# Fitting a minibinder to a putative 8-oxo-dGTPase

The binder covers a surface formed by the target's last helix, its C-terminal tail, and nearby strand and loop residues, a patch that mixes hydrophobic and charged side chains. The target is a putative 8-oxo-dGTPase from Bacteroidota, and the binder is a 64-residue minibinder.

Target sequence: MAINQNILVTADAVVFGKENSKCGYLLLIERKNEPFQQCWAFPGGFVEDDEDLRLAAARELEEETGLKISEDKFRQVGAWGTPGRDPRGRTVTIVFTAEVDINDHQLQAADDASDVKWWPLDKLPKLAFDHQEILDAVLKTCY

Starting binder sequence: SYEEEMAELKKQYKEAEELMKKYPEKVDGLIRLLFKRIKEQIEEEGDPKEIRQFVFNFFRRMYQ

Predicted structure:
């Protein structure tokens, strides 16, 4: 029996940046398009048909930010699937987190992001989608 | 009660502030973010169970 579902899956990366061995930054992209145009969000995107979730997180991170890290550096945090969380349609996102040294990488925004930045953790902007809820969960469970 | 839980959390928030002043060398960006989230959740009259989780992680990280 075939199952027909219209639920799309994304992978999002919550990447912290270290400087001088101290965690001080969160990597965010500024969204170019609606929904949440010009708002800041975690790097991420749709999982491809023959692609595992951790690989999707690493691929989307590199595509949107230029940051290349091995998929084995990610920890899986959880899944968010509240109906309506994504205005584009029914989505579930699988969230991964990692820490990197900000001096090991050069950032470059992709065509579908208008900017990419290491944001100081005490000066974070408002986040798109349900990303504040996701950040809170990462803070409560991973750190 | 909600009011009793929030009064305790406000007290812990003040203790957290004093601890950061006492040991500034231990304070990194995650500690500052946890502290900020505690403050914001108290001001927004958030769920005490959620705030307590931030408070626990703040102190755990400060005492590492």
């Amino acid at each position: 029996m075939a199952i027909n579902q219209n639920i799309l899956v994304t992978a999002d990366a919550v990447v912290f940046g270290k400087e001088n061995s101290k965690c001080g930054y969160l990597l965010l992209i500024e969204r170019k398009n609606e929904p949440f145009q010009q708002c800041w969000a975690f790097p991420g995107g749709f999982v491809e048909d023959d692609e595992d979730l951790r690989l999707a997180a690493a691929r989307e991170l590199e595509e949107e930010t230029g940051l290349k890290i091995s998929e084995d550096k990610f920890r899986q945090v959880g899944a968010w699937g509240t109906p309506g969380r994504d205005p584009r349609g029914r989505t579930v996102t699988i969230v991964f987190t990692a820490e990197v040294d900000i001096n090991d990488h050069q950032l470059q925004a992709a065509d579908d992001a208008s900017d990419v930045k290491w944001w100081p953790l005490d000066k974070l902007p408002k986040l798109a989608f349900d990303h504040q809820e996701i950040l809170d969960a990462v803070l409560k469970t991973c750190y | 009660s909600y009011e009793e839980e929030m009064a305790e959390l406000k007290k812990q928030y003040k203790e957290a502030e004093e601890l950061m002043k006492k040991y500034p060398e231990k304070v990194d960006g995650l500690i500052r973010l946890l502290f900020k989230r505690i403050k914001e959740q108290i001001e927004e009259e958030g769920d005490p169970k959620e705030i307590r989780q931030f408070v626990f992680n703040f102190f755990r990280r400060m005492y590492q």

Every structure and binding outcome here is computed by a structure prediction model rather than measured. Each mutant is made from, and compared with, the incumbent, meaning the best design so far. Residues belong to the binder unless marked as the target's.

## Along the target's last helix

In helix 2, L33 rests against target L124 and L139, while R61 in helix 3 grazes target C23. Would you expect L33->Y with R61->E to help this binder engage the target?

Prediction: No, the pair should greatly hinder engagement. The mutant cannot be placed reliably. Tyrosine may be too bulky for the space between the target's leucines, but the charge reversal could also be responsible.

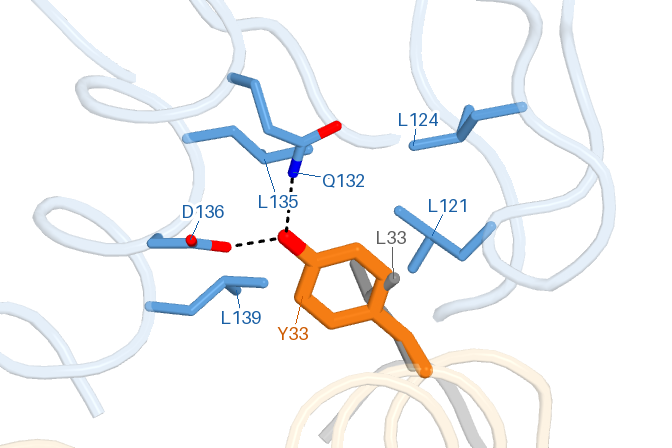
L33->Y near target L124 and L139, with the old side chain gray, the new one orange and target residues blue. Only one of the repeated predictions is pictured each time, with dashes for its possible hydrogen bonds; the text follows the consensus of the predictions, so the two can differ.

E50, in helix 3, forms a salt bridge with target K140. Would E50->N leave predicted binding any different from the incumbent's?

Prediction: Yes, it is expected to be far weaker. No dependable pose emerges. Asparagine is shorter and uncharged, so this lone mutation suggests that the charge pair helps anchor helix 3.

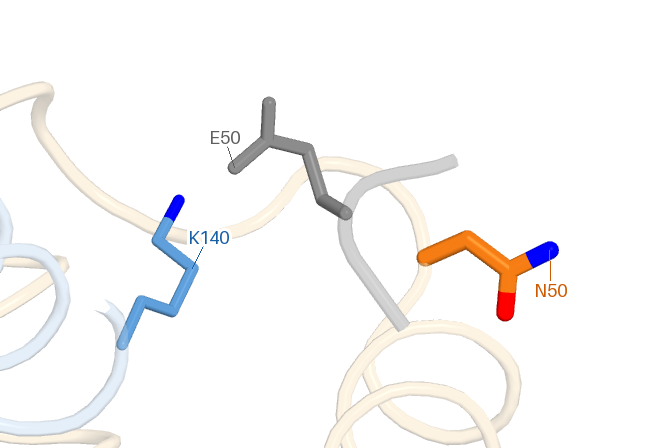
E50->N beside target K140, overlaid on the incumbent's pose.

R32 in helix 2 has no lasting target contact, whereas F54 in helix 3 lies across target D136, L139 and K140. Claim: the mutant with R32->K and F54->I is a better predicted binder than the incumbent. Agree or disagree?

Prediction: Disagree; it should bind worse. K32 just brushes target D122, and I54 reaches only target K140, although L30 gains a backbone hydrogen bond with target C23. Losing the broad aromatic ring is the likelier cause, though the mutations are not tested separately.

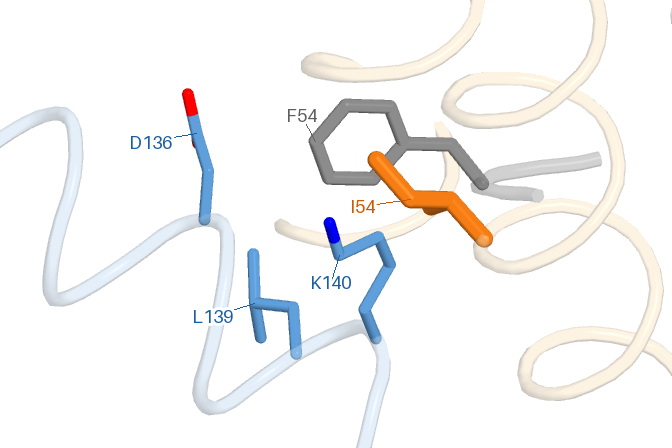
F54->I beside target D136, L139 and K140.

L34, in helix 2, leans on target L139. Is L34->I harmful or helpful to the complex?

Prediction: Helpful, and this mutant becomes the incumbent. I34 still meets target L139. R60 now lies against target Y143, while N57 loses that ring and its hydrogen bond to the target K140 backbone. Isoleucine branches closer to the backbone and may subtly reseat the helices, but the contacts offer no clear explanation.

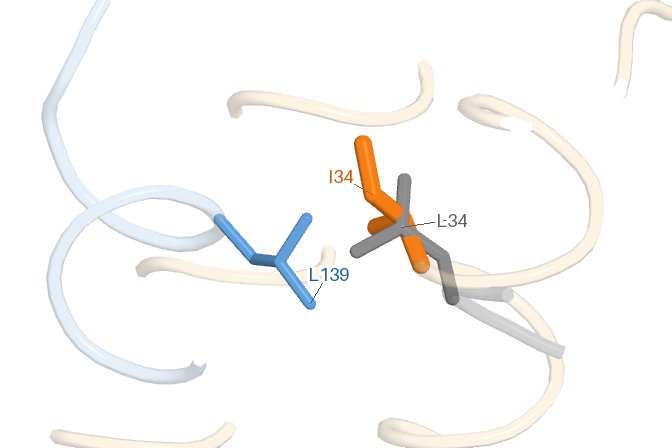
L34->I next to target L139.

## Around target C23 and the tail

The loop residue D28 touches target K22 and C23 and hydrogen-bonds to the latter's backbone. Q53, in helix 3, rests on target K140. Would you expect D28->W with Q53->W to help engagement?

Prediction: No, engagement should suffer badly. The binder's position becomes uncertain. Tryptophan cannot accept a hydrogen bond as aspartate does, and either large ring could crowd the interface.

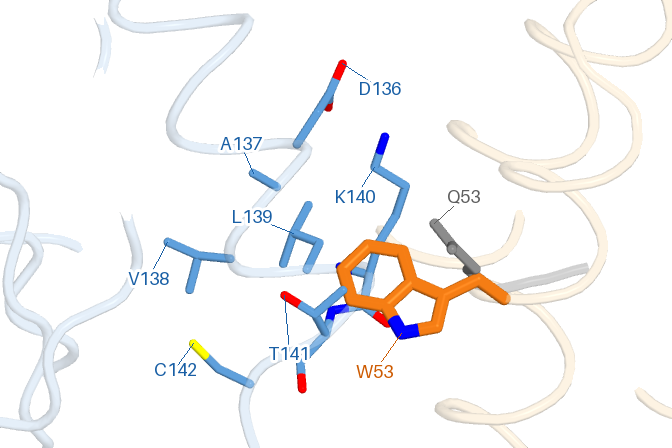
Q53->W near target D136 through C142, overlaid on the incumbent's pose.

In the loop, E25 makes a backbone hydrogen bond to target K22 and D28 bonds to the target C23 backbone; I34 touches target L139. Would E25->D, D28->M and I34->R together change predicted binding?

Prediction: Yes, the mutant should bind much more weakly. It has no trustworthy placement. Plausibly, methionine forfeits a polar contact or arginine brings charge into a hydrophobic spot, but no single mutation can be blamed.

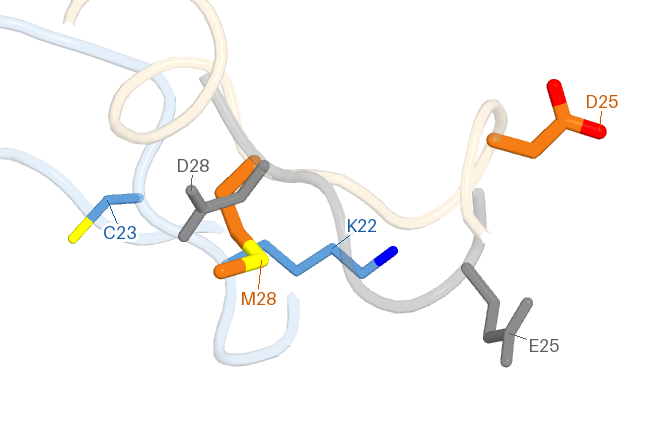
D28->M and E25->D beside target K22 and C23, overlaid on the incumbent's pose.

At the start of helix 2, G29 hydrogen-bonds backbone to backbone with target C23, and L30 nestles against target F16, C23 and L121. Q53 contacts target K140. Claim: G29->I, L30->V and Q53->A make a better predicted binder. Agree or disagree?

Prediction: Disagree; it should bind far worse. No convincing complex forms. A branched side chain replacing glycine may obstruct the close approach of the backbones, while valine and alanine offer less packing surface.

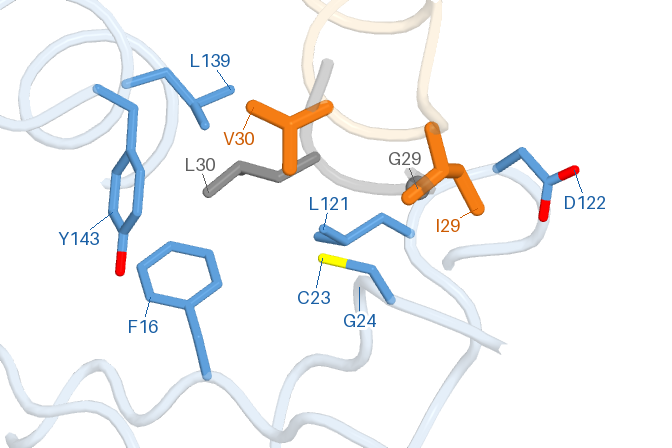
L30->V and G29->I near target F16, C23, G24 and L121.

L30 therefore remains against target F16, C23 and L121. Is L30->M alone harmful or helpful to the complex?

Prediction: Neither; it is roughly neutral, and the incumbent stays. M30 keeps target F16 and C23 but trades target L121 for Y143. L33 picks up target L124, and R60 stops resting on target Y143. A flexible hydrophobic side chain seems to redistribute the packing without improving it.

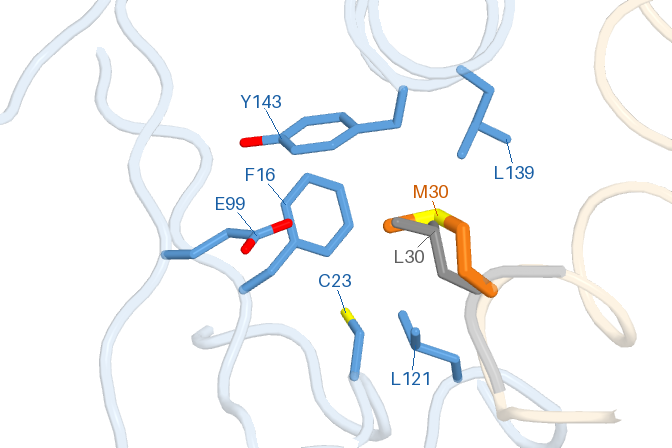
L30->M among target F16, C23, L121 and Y143.

In helix 3, Q53 lies on target K140, while R60 touches target Y143 and hydrogen-bonds to the backbone of target C142 and Y143. Would you expect Q53->K with R60->I to help engagement?

Prediction: Yes, it should help, and both mutations are carried forward. K53 stays on target K140, I60 and N57 settle against target C142, and L30 leaves target L121. Packing at the tail may offset the lost hydrogen bonds, but the benefit could equally come from K53.

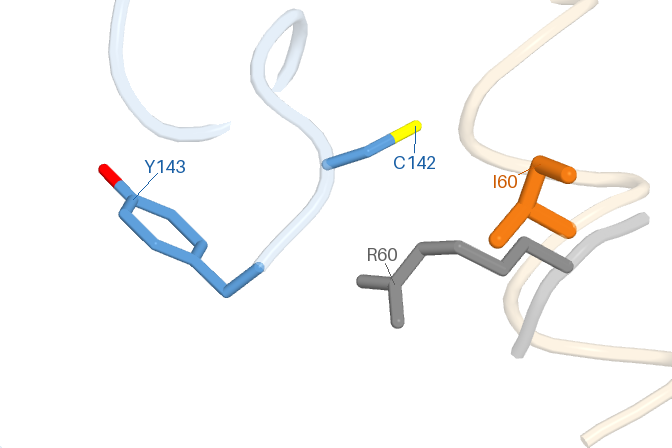
R60->I beside target C142 and Y143.

## The binder's loop and helix 2

In this incumbent, the loop residue E25 only skims target K22. Would E25->R leave predicted binding any different?

Prediction: Yes, it is expected to be far weaker. R25 makes a backbone hydrogen bond to target K22, so the contacts do not explain the drop. Repulsion between arginine and the target's lysine is one possibility.

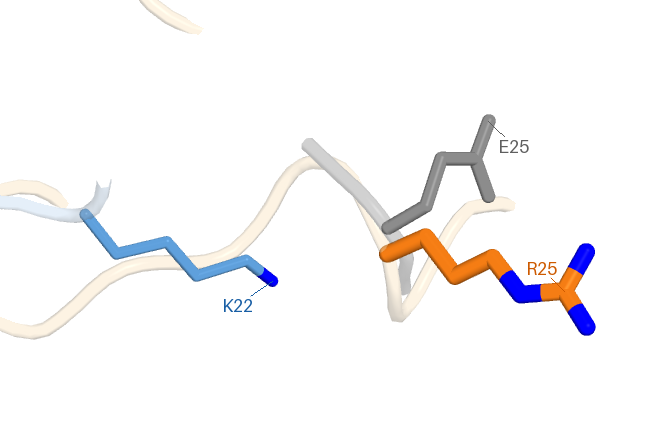
E25->R next to target K22.

G29 pairs with the target C23 backbone, and K53 touches target K140. N57, in helix 3, meets target C142 and hydrogen-bonds to the backbone of target L139 and T141. Claim: G29->K, K53->S and N57->W make a better predicted binder. Agree or disagree?

Prediction: Disagree; it should bind much worse. The binder shifts, with K29 against target G24, P120 and D122, S53 on target K140, and W57 on target Y143. R32 gains a salt bridge with target D122 and L30 regains target L121, but positions 28 and 29 lose their hydrogen bonds to target C23. This again suggests little room at position 29, though tryptophan could also drive the shift.

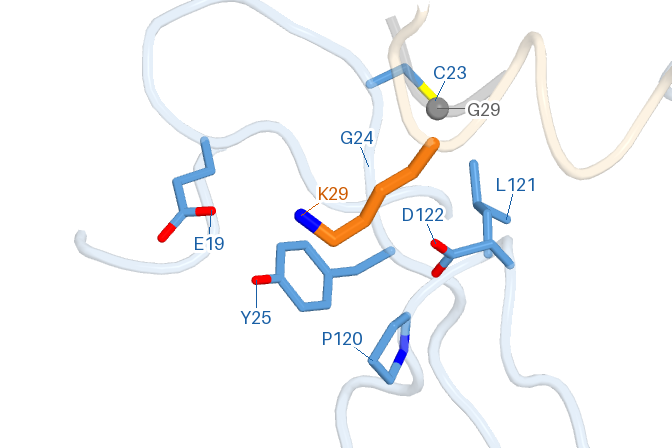
G29->K near target C23, G24, P120 and D122.

In the loop, V27 grazes target K22, and D28 holds target K22 and C23. L33 sits on target L139. Is combining V27->I, D28->Y and L33->F harmful or helpful?

Prediction: Very harmful. The binder finds no reliable seat. Aromatic rings at positions 28 and 33 may fit poorly, as earlier mutants also suggest, though always alongside other mutations.

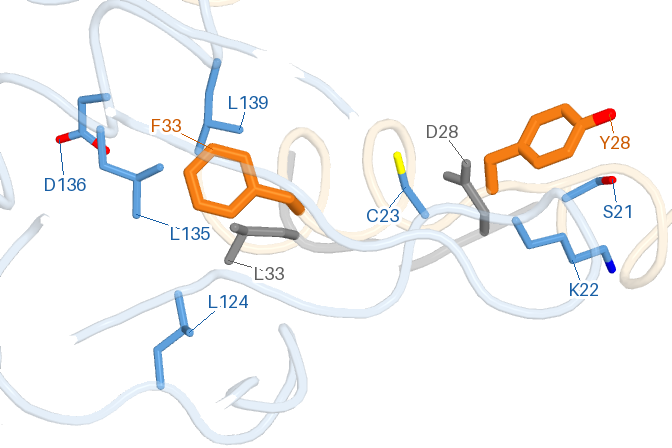
L33->F and D28->Y near target K22, C23, L124 and L139, overlaid on the incumbent's pose.

R37, in helix 2, forms a salt bridge with target D136. Would you expect R37->L to help engagement?

Prediction: No, it should hinder engagement severely. The complex cannot be modelled with confidence. Leucine offers the aspartate no polar partner, so this salt bridge is probably another anchor.

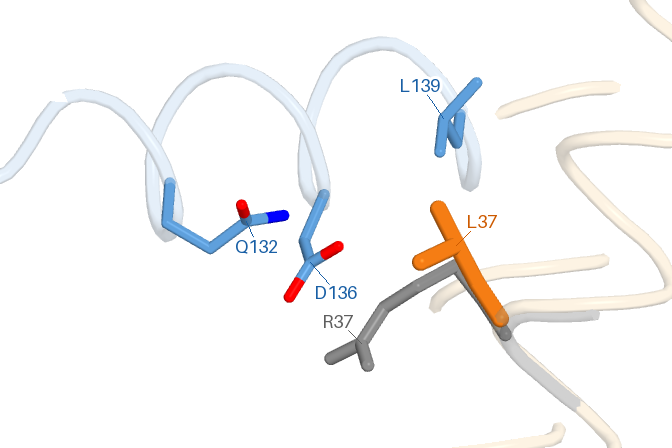
R37->L near target Q132, D136 and L139, overlaid on the incumbent's pose.

## The tail and the strand edge

N57 bonds to the backbone of target L139 and T141 and, like I60, touches target C142. R61 now forms a salt bridge with target E99. Would N57->A, I60->R and R61->L together change predicted binding?

Prediction: Yes, the mutant should bind more strongly, and it becomes the incumbent. A57, R60, L61 and L30 all gather around target Y143, and R60 hydrogen-bonds to its backbone. Enclosing the tyrosine appears to outweigh the lost polar contacts, with the credit belonging to the combination.

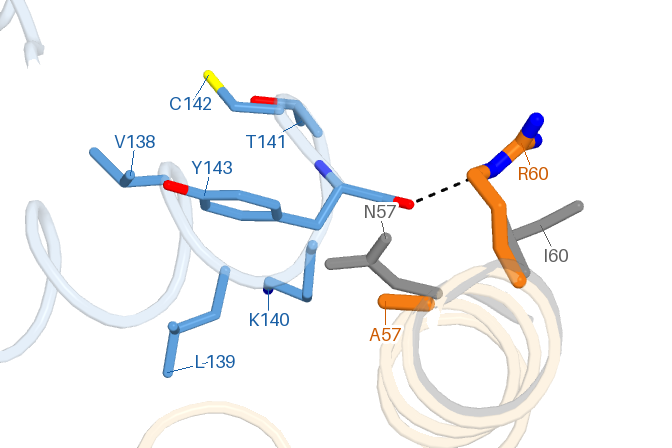
N57->A and I60->R beside target L139 through Y143.

P24, in the loop, makes no consistent target contact. A57 and R60 flank target Y143, with R60 also bonding to its backbone. Claim: P24->E, A57->Q and R60->M make a better predicted binder. Agree or disagree?

Prediction: Disagree; it should bind far worse. Neither E24 nor M60 holds the target, and Q57 turns to target K140, bonding to its backbone. L61 also leaves target Y143, and D28 stops resting on target C23. The likely cost is the dismantled cluster around the tyrosine, though losing proline might also loosen the loop.

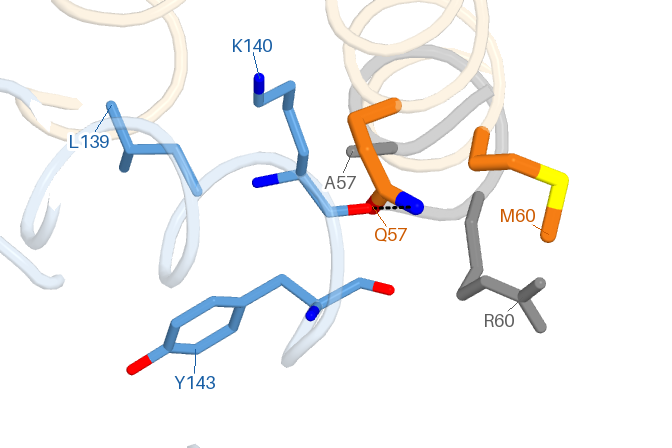
A57->Q and R60->M near target L139, K140 and Y143.

V27 lightly touches target K22, while D28 lies against target K22 and C23 and bonds to the latter's backbone. Is V27->Q with D28->E harmful or helpful?

Prediction: Harmful, so the incumbent stays. Both positions keep their contacts, R32 adds a salt bridge with target D122, and L33 reaches target L121. These contacts do not account for the decline; the longer side chains may suit the loop's shape less well.

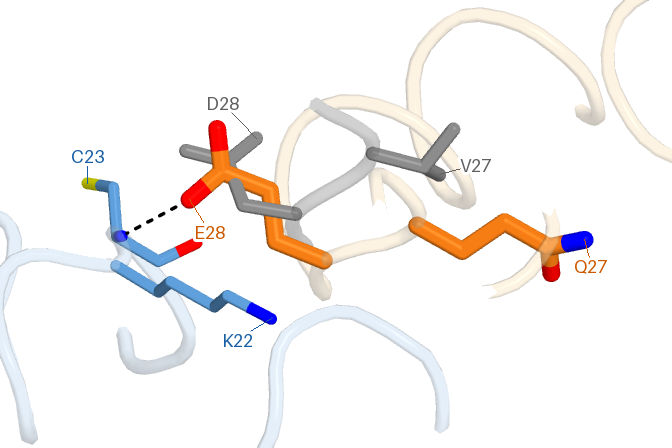
D28->E and V27->Q beside target K22 and C23.

## The whole interface

The best design carries L34->I, Q53->K, N57->A and R61->L, with position 60 back to its original arginine. It is predicted to be far better than the start, and its interface is modelled confidently.

Final binder sequence: SYEEEMAELKKQYKEAEELMKKYPEKVDGLIRLIFKRIKEQIEEEGDPKEIRKFVFAFFRLMYQ

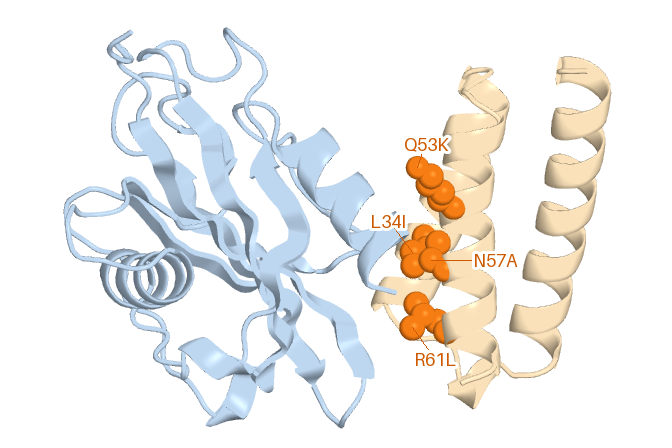
The final complex, with the target pale blue, the binder pale orange and side chains that differ from the start as orange spheres.

The predictions favor complementary charges: R37 opposite target D136, E50 opposite target K140, and E25 near target K22. Single mutations argue against neutralizing either salt bridge or placing arginine at position 25.

They also favor a hydrophobic center, with leucine or methionine at position 30 against target F16 and C23, and L33, I34 and the ring of F54 around target L139. The advantage of isoleucine at position 34 is seen in isolation.

The remaining preferences rest on combined mutations. At the strand edge, the predictions favor short, polar D28 and tiny G29, both hydrogen-bonded to the target C23 backbone. Along helix 3, they favor K53 on target K140, followed by small A57, long, hydrogen-bonding R60 and hydrophobic L61 around target Y143. They disfavor designs with aromatic rings at positions 28 or 33, bulky replacements for G29, or large side chains at position 57.